Client: Which surface of the competence protein ComFB, from an Acidobacteriota bacterium, does this 86-residue minibinder cover?

The target is: MSDASTDRVPDGNAQTSPAAQGEMRRVLGHSLDRIRNAVEVLACRMLEQKLEKCPEIDKSRESIEDMYCLALNRVPSLYYHSTTSFAMRLEEQGPPSDILEALDKAIDYAILKVGQNPPSRYRD

The starting binder is: SNPYLYFFFFLLDVGKAVKALMEAQGIVDDDPDFQAYLKSVDDFSARKRDSITDKEAKDFMAQAQKLLKTNPTFRSLFVEALDQVL

Folding the sequences together gives this model.
Amino acid sequence: MSDASTDRVPDGNAQTSPAAQGEMRRVLGHSLDRIRNAVEVLACRMLEQKLEKCPEIDKSRESIEDMYCLALNRVPSLYYHSTTSFAMRLEEQGPPSDILEALDKAIDYAILKVGQNPPSRYRD
Amino acid sequence: SNPYLYFFFFLLDVGKAVKALMEAQGIVDDDPDFQAYLKSVDDFSARKRDSITDKEAKDFMAQAQKLLKTNPTFRSLFVEALDQVL
């Protein structure tokens, strides 16, 4: 985004370094970086509340990362491109029940699975 | 375990943000439904998390949904609050 043009479409010769391509989420010069998956935030909240009730489960950063990733890979995404569109969905449809049910099950599975095979850790 | 309860706590945090935005912006709205919602946010914030019933959580979510349909001031604040919580 260092070019002077407000149309961030590659100007035909826009020469940004490949490292600046950290914004891999572009289509025809349009950044998609504003699009977020609400499940990522909801999973954080649900995982935390469930783990508070599991004193026997390892809660190291590595275990929590494994649980989070394992759960997110099993749940449909809930993408939104603006908070207005998310609010409109809540207004019209209410809570995303099917996704919340899938997430609940996925997090329970992830806690169990990681608890059976905690990260091999240099120290516990 | 009820997955709706986890979504309830997310919406409660949004409600806290709505209240904070009203205070910061000096917004007052006399809509009785909005006032009841703000009271619900206060009441739930003072509760222990495991004391909240499924019915109470569903009723709170329905309060928000109704206001999203009927109160433009609430809708605008809720969208702004979502931007802070998400």
């Amino acid at each position: 985004m260092s070019d002077a043009s407000t149309d961030r479409v590659p100007d035909g010769n826009a020469q940004t370094s490949p490292a600046a391509q950290g914004e891999m989420r572009r289509v025809l010069g349009h950044s998609l970086d504003r699009i977020r998956n609400a499940v990522e935030v909801l999973a954080c909240r649900m995982l935390e509340q469930k783990l508070e009730k599991c004193p026997e489960i390892d809660k190291s950063r590595e275990s929590i990362e494994d649980m989070y990733c394992l759960a997110l890979n099993r749940v449909p995404s809930l993408y939104y491109h603006s908070t207005t569109s998310f609010a409109m969905r809540l207004e019209e449809q209410g809570p995303p029940s099917d996704i919340l049910e899938a997430l609940d099950k996925a997090i329970d599975y992830a806690i169990l699975k990681v608890g059976q095979n905690p990260p091999s850790r240099y120290r516990d | 375990s009820n997955p709706y309860l986890y979504f309830f706590f997310f919406l409660l945090d949004v409600g806290k943000a709505v209240k904070a935005l009203m205070e910061a912006q000096g917004i007052v709205d006399d809509d009785p439904d909005f006032q009841a919602y703000l009271k619900s946010v206060d009441d739930f914030s003072a509760r222990k998390r495991d004391s909240i019933t499924d019915k109470e959580a569903k009723d709170f979510m329905a309060q928000a949904q109704k206001l999203l349909k009927t109160n433009p001031t609430f809708r605008s604040l809720f969208v702004e609050a979502l931007d802070q919580v998400l």

Consultant: A mostly helical one. Target residues L42, F86, L90, P95 and L100 form a hydrophobic patch, bordered by the charged R45, E91 and D104. The binder covers it mainly with helices 1, 3 and 4. All structures and binding outcomes here are computed, not measured. Each step makes substitutions in the incumbent, the best design so far.

Client: What does F10W do in binder helix 1?

Consultant: Computed binding goes down. Tryptophan lies against target L42, R45 and F86 just as phenylalanine does, and binder M61 gains contact with target L90. The contacts don't explain the decline, though the larger ring may fit less comfortably. F10 stays.

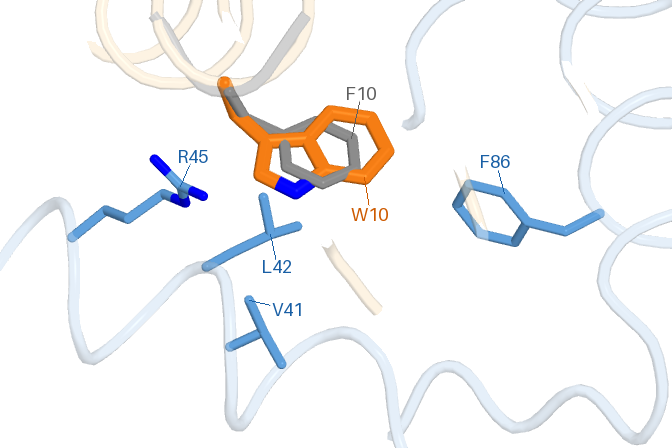
F10W beside target V41, L42, R45 and F86, with the old side chain gray, the new one orange and target residues blue. Dashes in these pictures mark polar contacts in a single prediction; only those that persist from model to model count as bonds in the text.

Client: And K69R, in helix 3?

Consultant: It is predicted to bind better and becomes the incumbent. Lysine rests against target E91; arginine keeps that contact and adds a salt bridge. Binder R75 loses its own bridge to E91, and binder Q65 its packing there. Arginine's broad charged group at position 69 may simply be the better-placed partner.

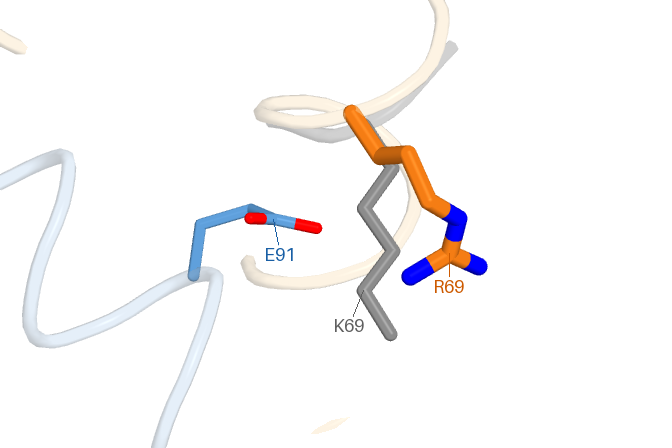
K69R beside target E91.

Client: What about F10W/D13Y, both in helix 1?

Consultant: Computed binding drops sharply, and the pair is discarded. Binder D13 forms a salt bridge with target R45, whereas tyrosine finds no lasting contact. W10 keeps target L42 and F86 but also loses R45. The drop exceeds that of F10W alone, suggesting that removing the acid adds to the cost.

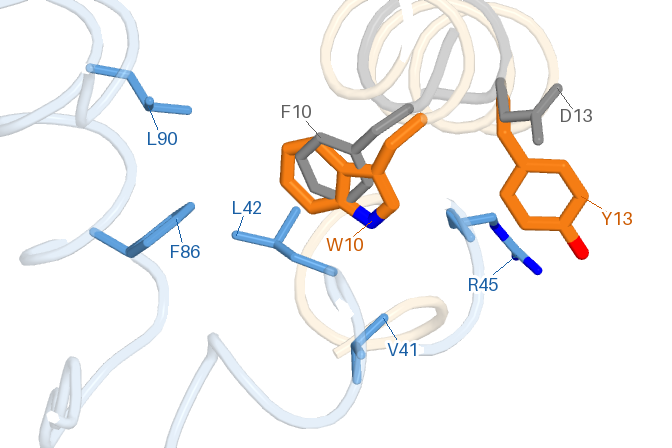
F10W/D13Y with target L42, R45, F86 and L90.

Client: How does Y4F/F7N fare in the same helix?

Consultant: It is predicted to bind far worse, so the incumbent stands. Binder F7 nestles among target L42, L90, P95, P96 and L100; the small, polar asparagine retains only P95. Position 4 also loses target P95 and S97. Uncovering the hydrophobic patch is a likely cause, but this step doesn't separate the substitutions.

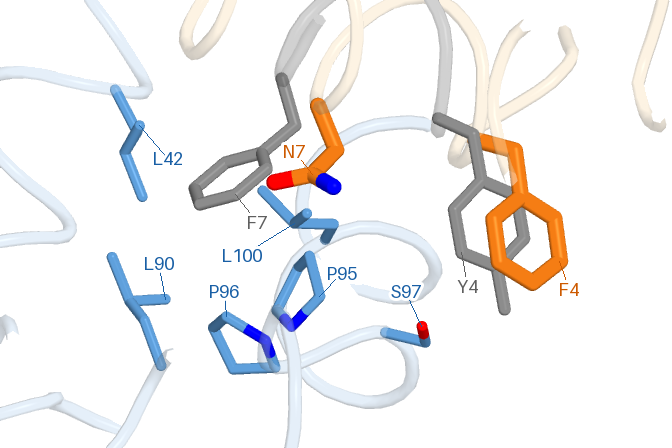
Y4F/F7N with target L42, L90, P95, P96, S97 and L100.

Client: What happens with F10Y?

Consultant: Computed binding goes down a long way, and phenylalanine remains. Tyrosine still meets target L42 and R45 but loses target F86, as does binder L86. The only addition is a hydroxyl, which may be hard to accommodate among nonpolar neighbours.

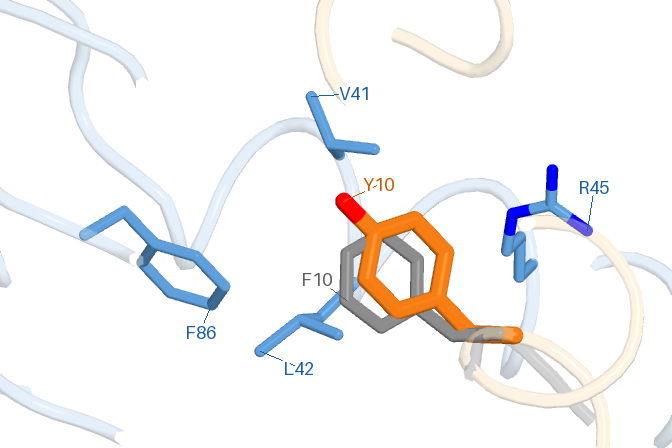
F10Y amid target V41, L42, R45 and F86.

Client: And L82V, in helix 4?

Consultant: That design is predicted to bind much worse and is set aside. Leucine touches target T83, F86 and A87, while valine no longer reaches A87. Both are hydrophobic, so reach may be what matters, although valine's branching near the backbone also suits helices less well.

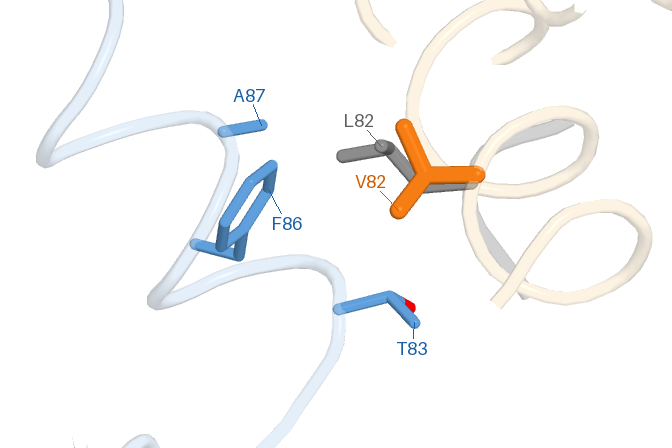
L82V beside target T83, F86 and A87.

Client: What comes of R49V/L86Q, in a loop and at the binder's C-terminus?

Consultant: A large fall in computed binding, so neither is kept. Valine cannot make R49's hydrogen bond to target Q49. Binder L86 sits against target V41, Y80 and F86, whereas glutamine only grazes R36 and F86. Either the polar link or the hydrophobic cover could account for the fall, or both.

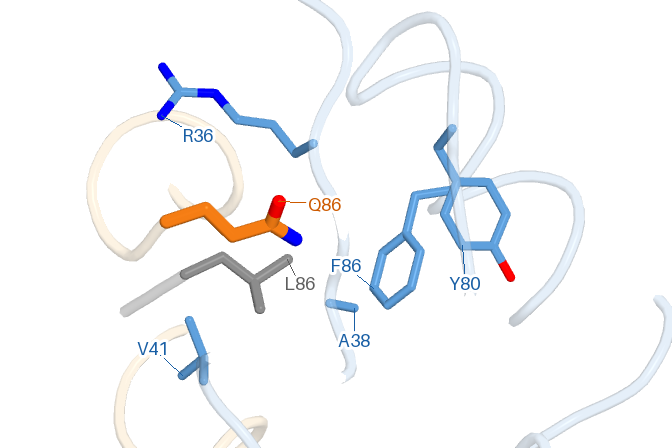
L86Q with target R36, A38, V41, Y80 and F86.

Client: How about F10H?

Consultant: It is predicted to bind far worse, leaving the incumbent in place. Histidine keeps target L42 and R45 and picks up V41, but loses F86. Tyrosine loses that same contact, so I infer that a more polar ring suits this site poorly.

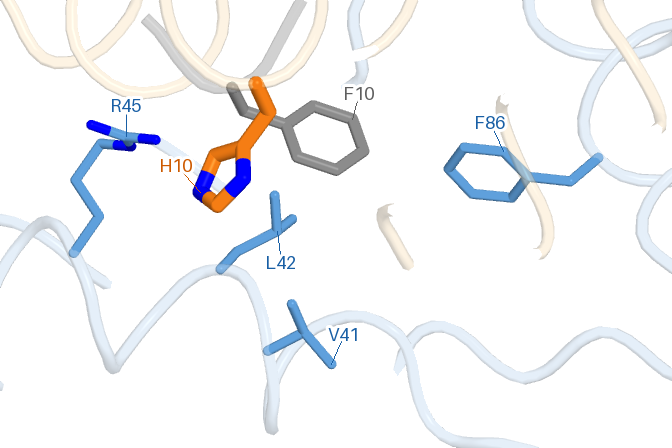
F10H among target V41, L42, R45 and F86.

Client: What does D83E/Q84K do in helix 4?

Consultant: Computed binding goes up, and both join K69R in the incumbent. Binder D83 only brushes target T83; glutamate, one carbon longer, rests against it and forms a hydrogen bond. Binder S1 also gains a hydrogen bond to target K50. Position 84 has no stable target contact before or after. The extra reach is a plausible explanation, but neither substitution is tested alone.

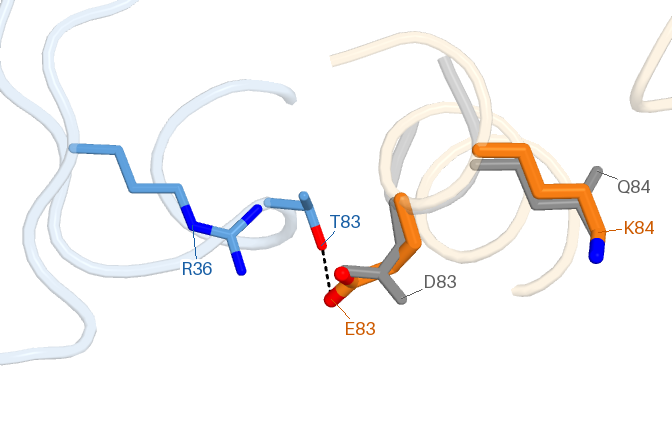
D83E/Q84K with target R36 and T83.

Client: And Y4E/L11M, in helix 1?

Consultant: Computed binding is about level, so the incumbent holds. Position 4 trades tyrosine's contact with target P95 for a hydrogen bond to target S97, perhaps an even exchange. Methionine, like leucine, only skims target L90.

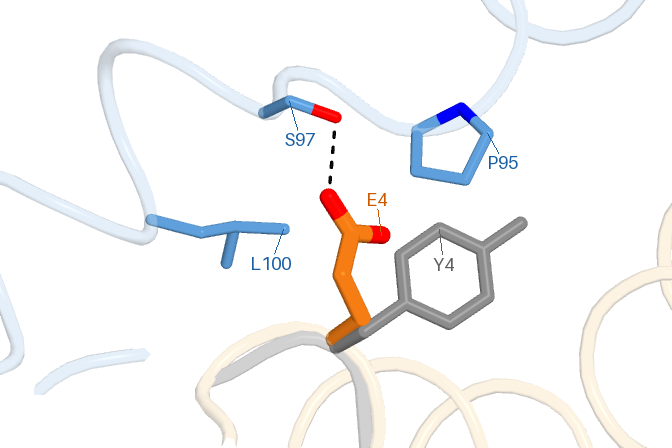
Y4E near target P95, S97 and L100.

Client: What about F44Y, in helix 2?

Consultant: It is predicted to bind about the same and isn't adopted. Neither ring makes a persistent contact with the target, so the added hydroxyl presumably has little to affect at the interface.

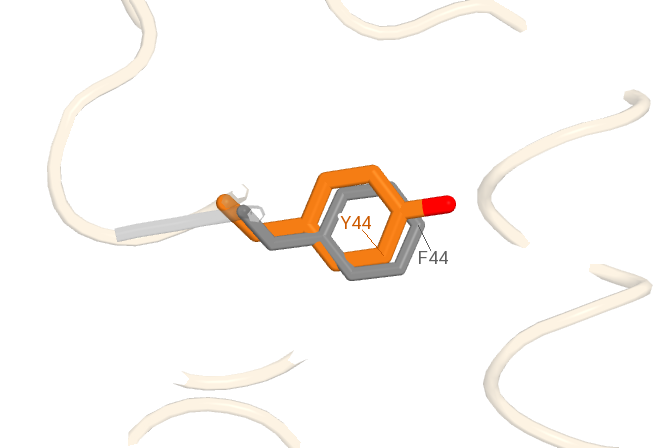
F44Y, with no target residue close enough to be drawn.

Client: What does Y4E do by itself?

Consultant: Computed binding is essentially unchanged, and Y4 stays. Contact with target P95 again gives way to a hydrogen bond with S97. Binder S1 also loses its hydrogen bonds to target K50 and D104, which suggests that those links at the chain's tip are not decisive.

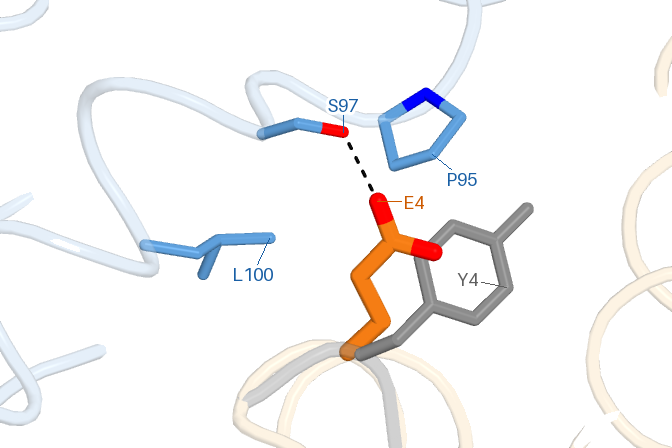
Y4E alongside target P95, S97 and L100.

Client: How does Y6R/R75E fare, in helices 1 and 4?

Consultant: Computed binding falls steeply, and both are dropped. Binder Y6 lies along target M46, Q49 and K50. Arginine keeps M46 and forms a salt bridge with target D104, but brings a positive charge close to K50. Position 75 loses a faint contact with target M88. Repulsion and lost ring contacts may outweigh the new bridge, though R75E could contribute.

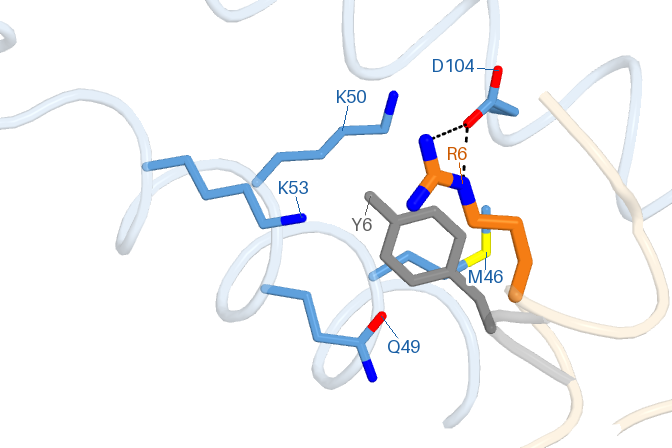
Y6R with target M46, Q49, K50, K53 and D104.

Client: And F7E/E83Q, in those same helices?

Consultant: It is predicted to bind far worse and isn't carried forward. The binder can't be placed reliably, so there are no new contacts to interpret. In the incumbent, F7 occupies the hydrophobic patch and E83 hydrogen-bonds to target T83. Burying a charge at position 7 would probably be costly, but its share of the loss is unknown.

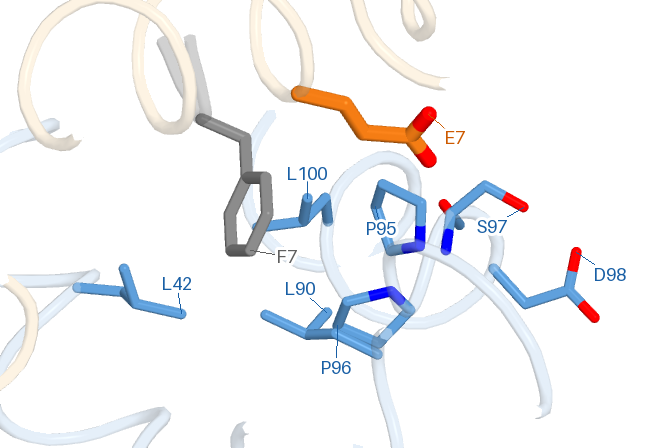
F7E with target L42, L90, P95, P96 and L100.

Client: What follows from D13N, in helix 1?

Consultant: Computed binding goes down, so D13 is retained. Asparagine is similar in size but neutral, and it loses the salt bridge to target R45 without finding another partner. Binder F9's backbone hydrogen bond to R45 and F10's contact with it also vanish. The acid seems to hold that arginine where its neighbours can engage it.

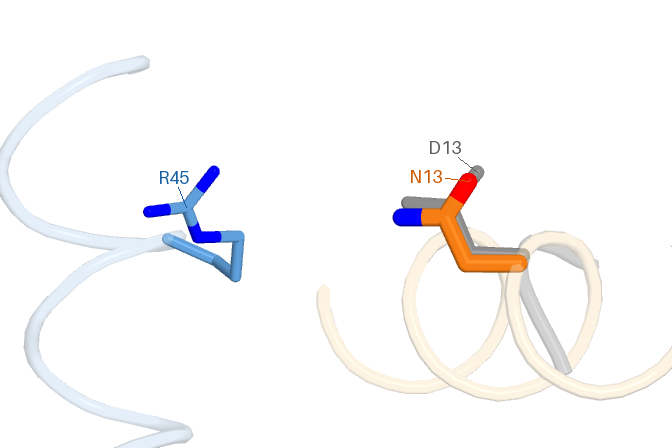
D13N beside target R45.

Client: What about Q65K/E83F, in helices 3 and 4?

Consultant: The pair is predicted to bind much worse, and the incumbent stays. Binder Q65 hydrogen-bonds to the backbone of target L90 and E91; lysine merely leans on E91, and binder R69 loses its salt bridge there. Phenylalanine still touches target T83 but cannot keep the hydrogen bond. Polar links go at both sites, so neither substitution can be singled out.

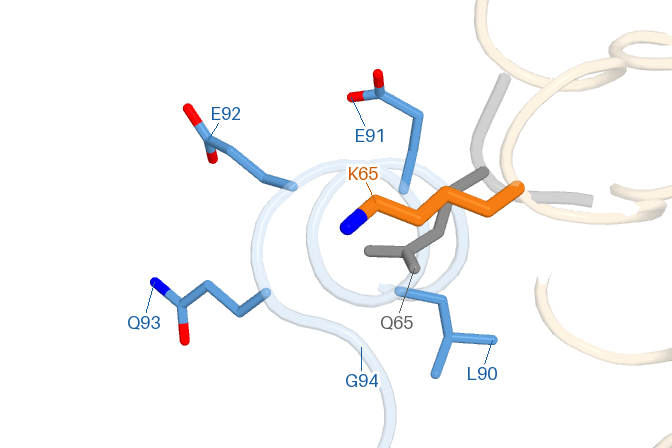
Q65K near target L90, E91, Q93 and G94.

Client: And L11M on its own?

Consultant: Computed binding holds about steady, so L11 remains. Methionine makes fuller contact with target L90 than leucine's light touch, but an added contact need not bring a predicted gain.

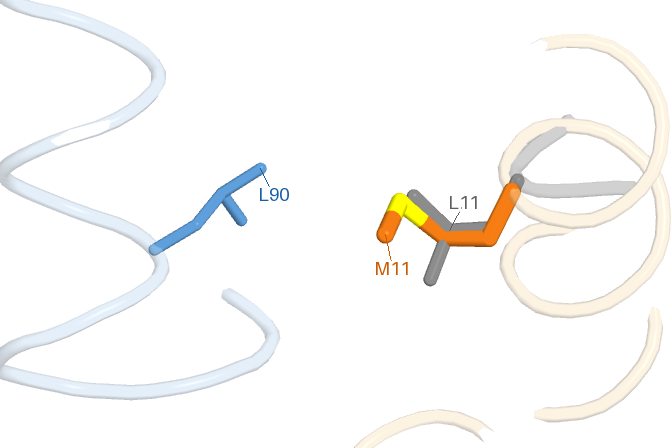
L11M beside target L90.

Client: Which design comes out best overall?

Consultant: The one carrying K69R/D83E/Q84K. It is predicted to bind far better than the start, with a confidently modelled interface.

Its sequence is: SNPYLYFFFFLLDVGKAVKALMEAQGIVDDDPDFQAYLKSVDDFSARKRDSITDKEAKDFMAQAQKLLRTNPTFRSLFVEALEKVL

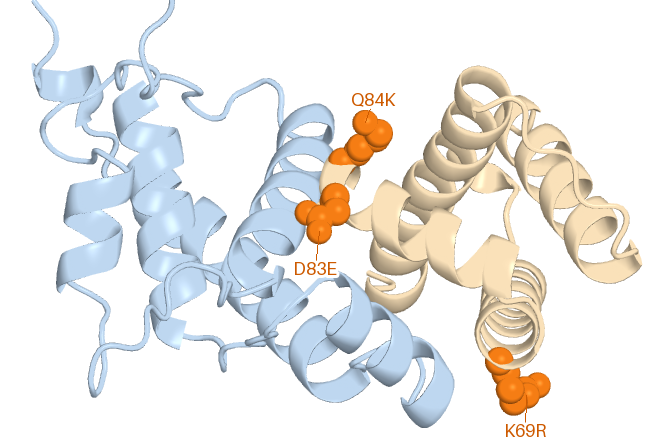
The whole final complex, with the target pale blue, the binder pale orange and the K69R/D83E/Q84K side chains as orange spheres.

Client: So what does this target want from a binder?

Consultant: The predictions favor a closely fitted hydrophobic centre. Binder position 10 does best with phenylalanine against target L42, R45 and F86, ahead of larger or more polar rings, and position 82 prefers leucine to the shorter valine. Paired substitutions also point, less directly, to keeping binder F7 in the patch around target L90 and P95, Y6 along target M46 and K50, and L86 against target V41, Y80 and F86.

Around that centre, they favor matched polar partners: aspartate at binder position 13 for target R45, and arginine at 69 for target E91. Glutamate at 83 for target T83, introduced together with K84, and glutamine at 65 for the target backbone also look useful, though neither is isolated. Positions 4, 11 and 44 tolerate the substitutions tried without predicted benefit. The changes to avoid are polar or shorter side chains in the hydrophobic centre, a neutral residue in place of the acid facing target R45, and probably a positive charge beside target K50.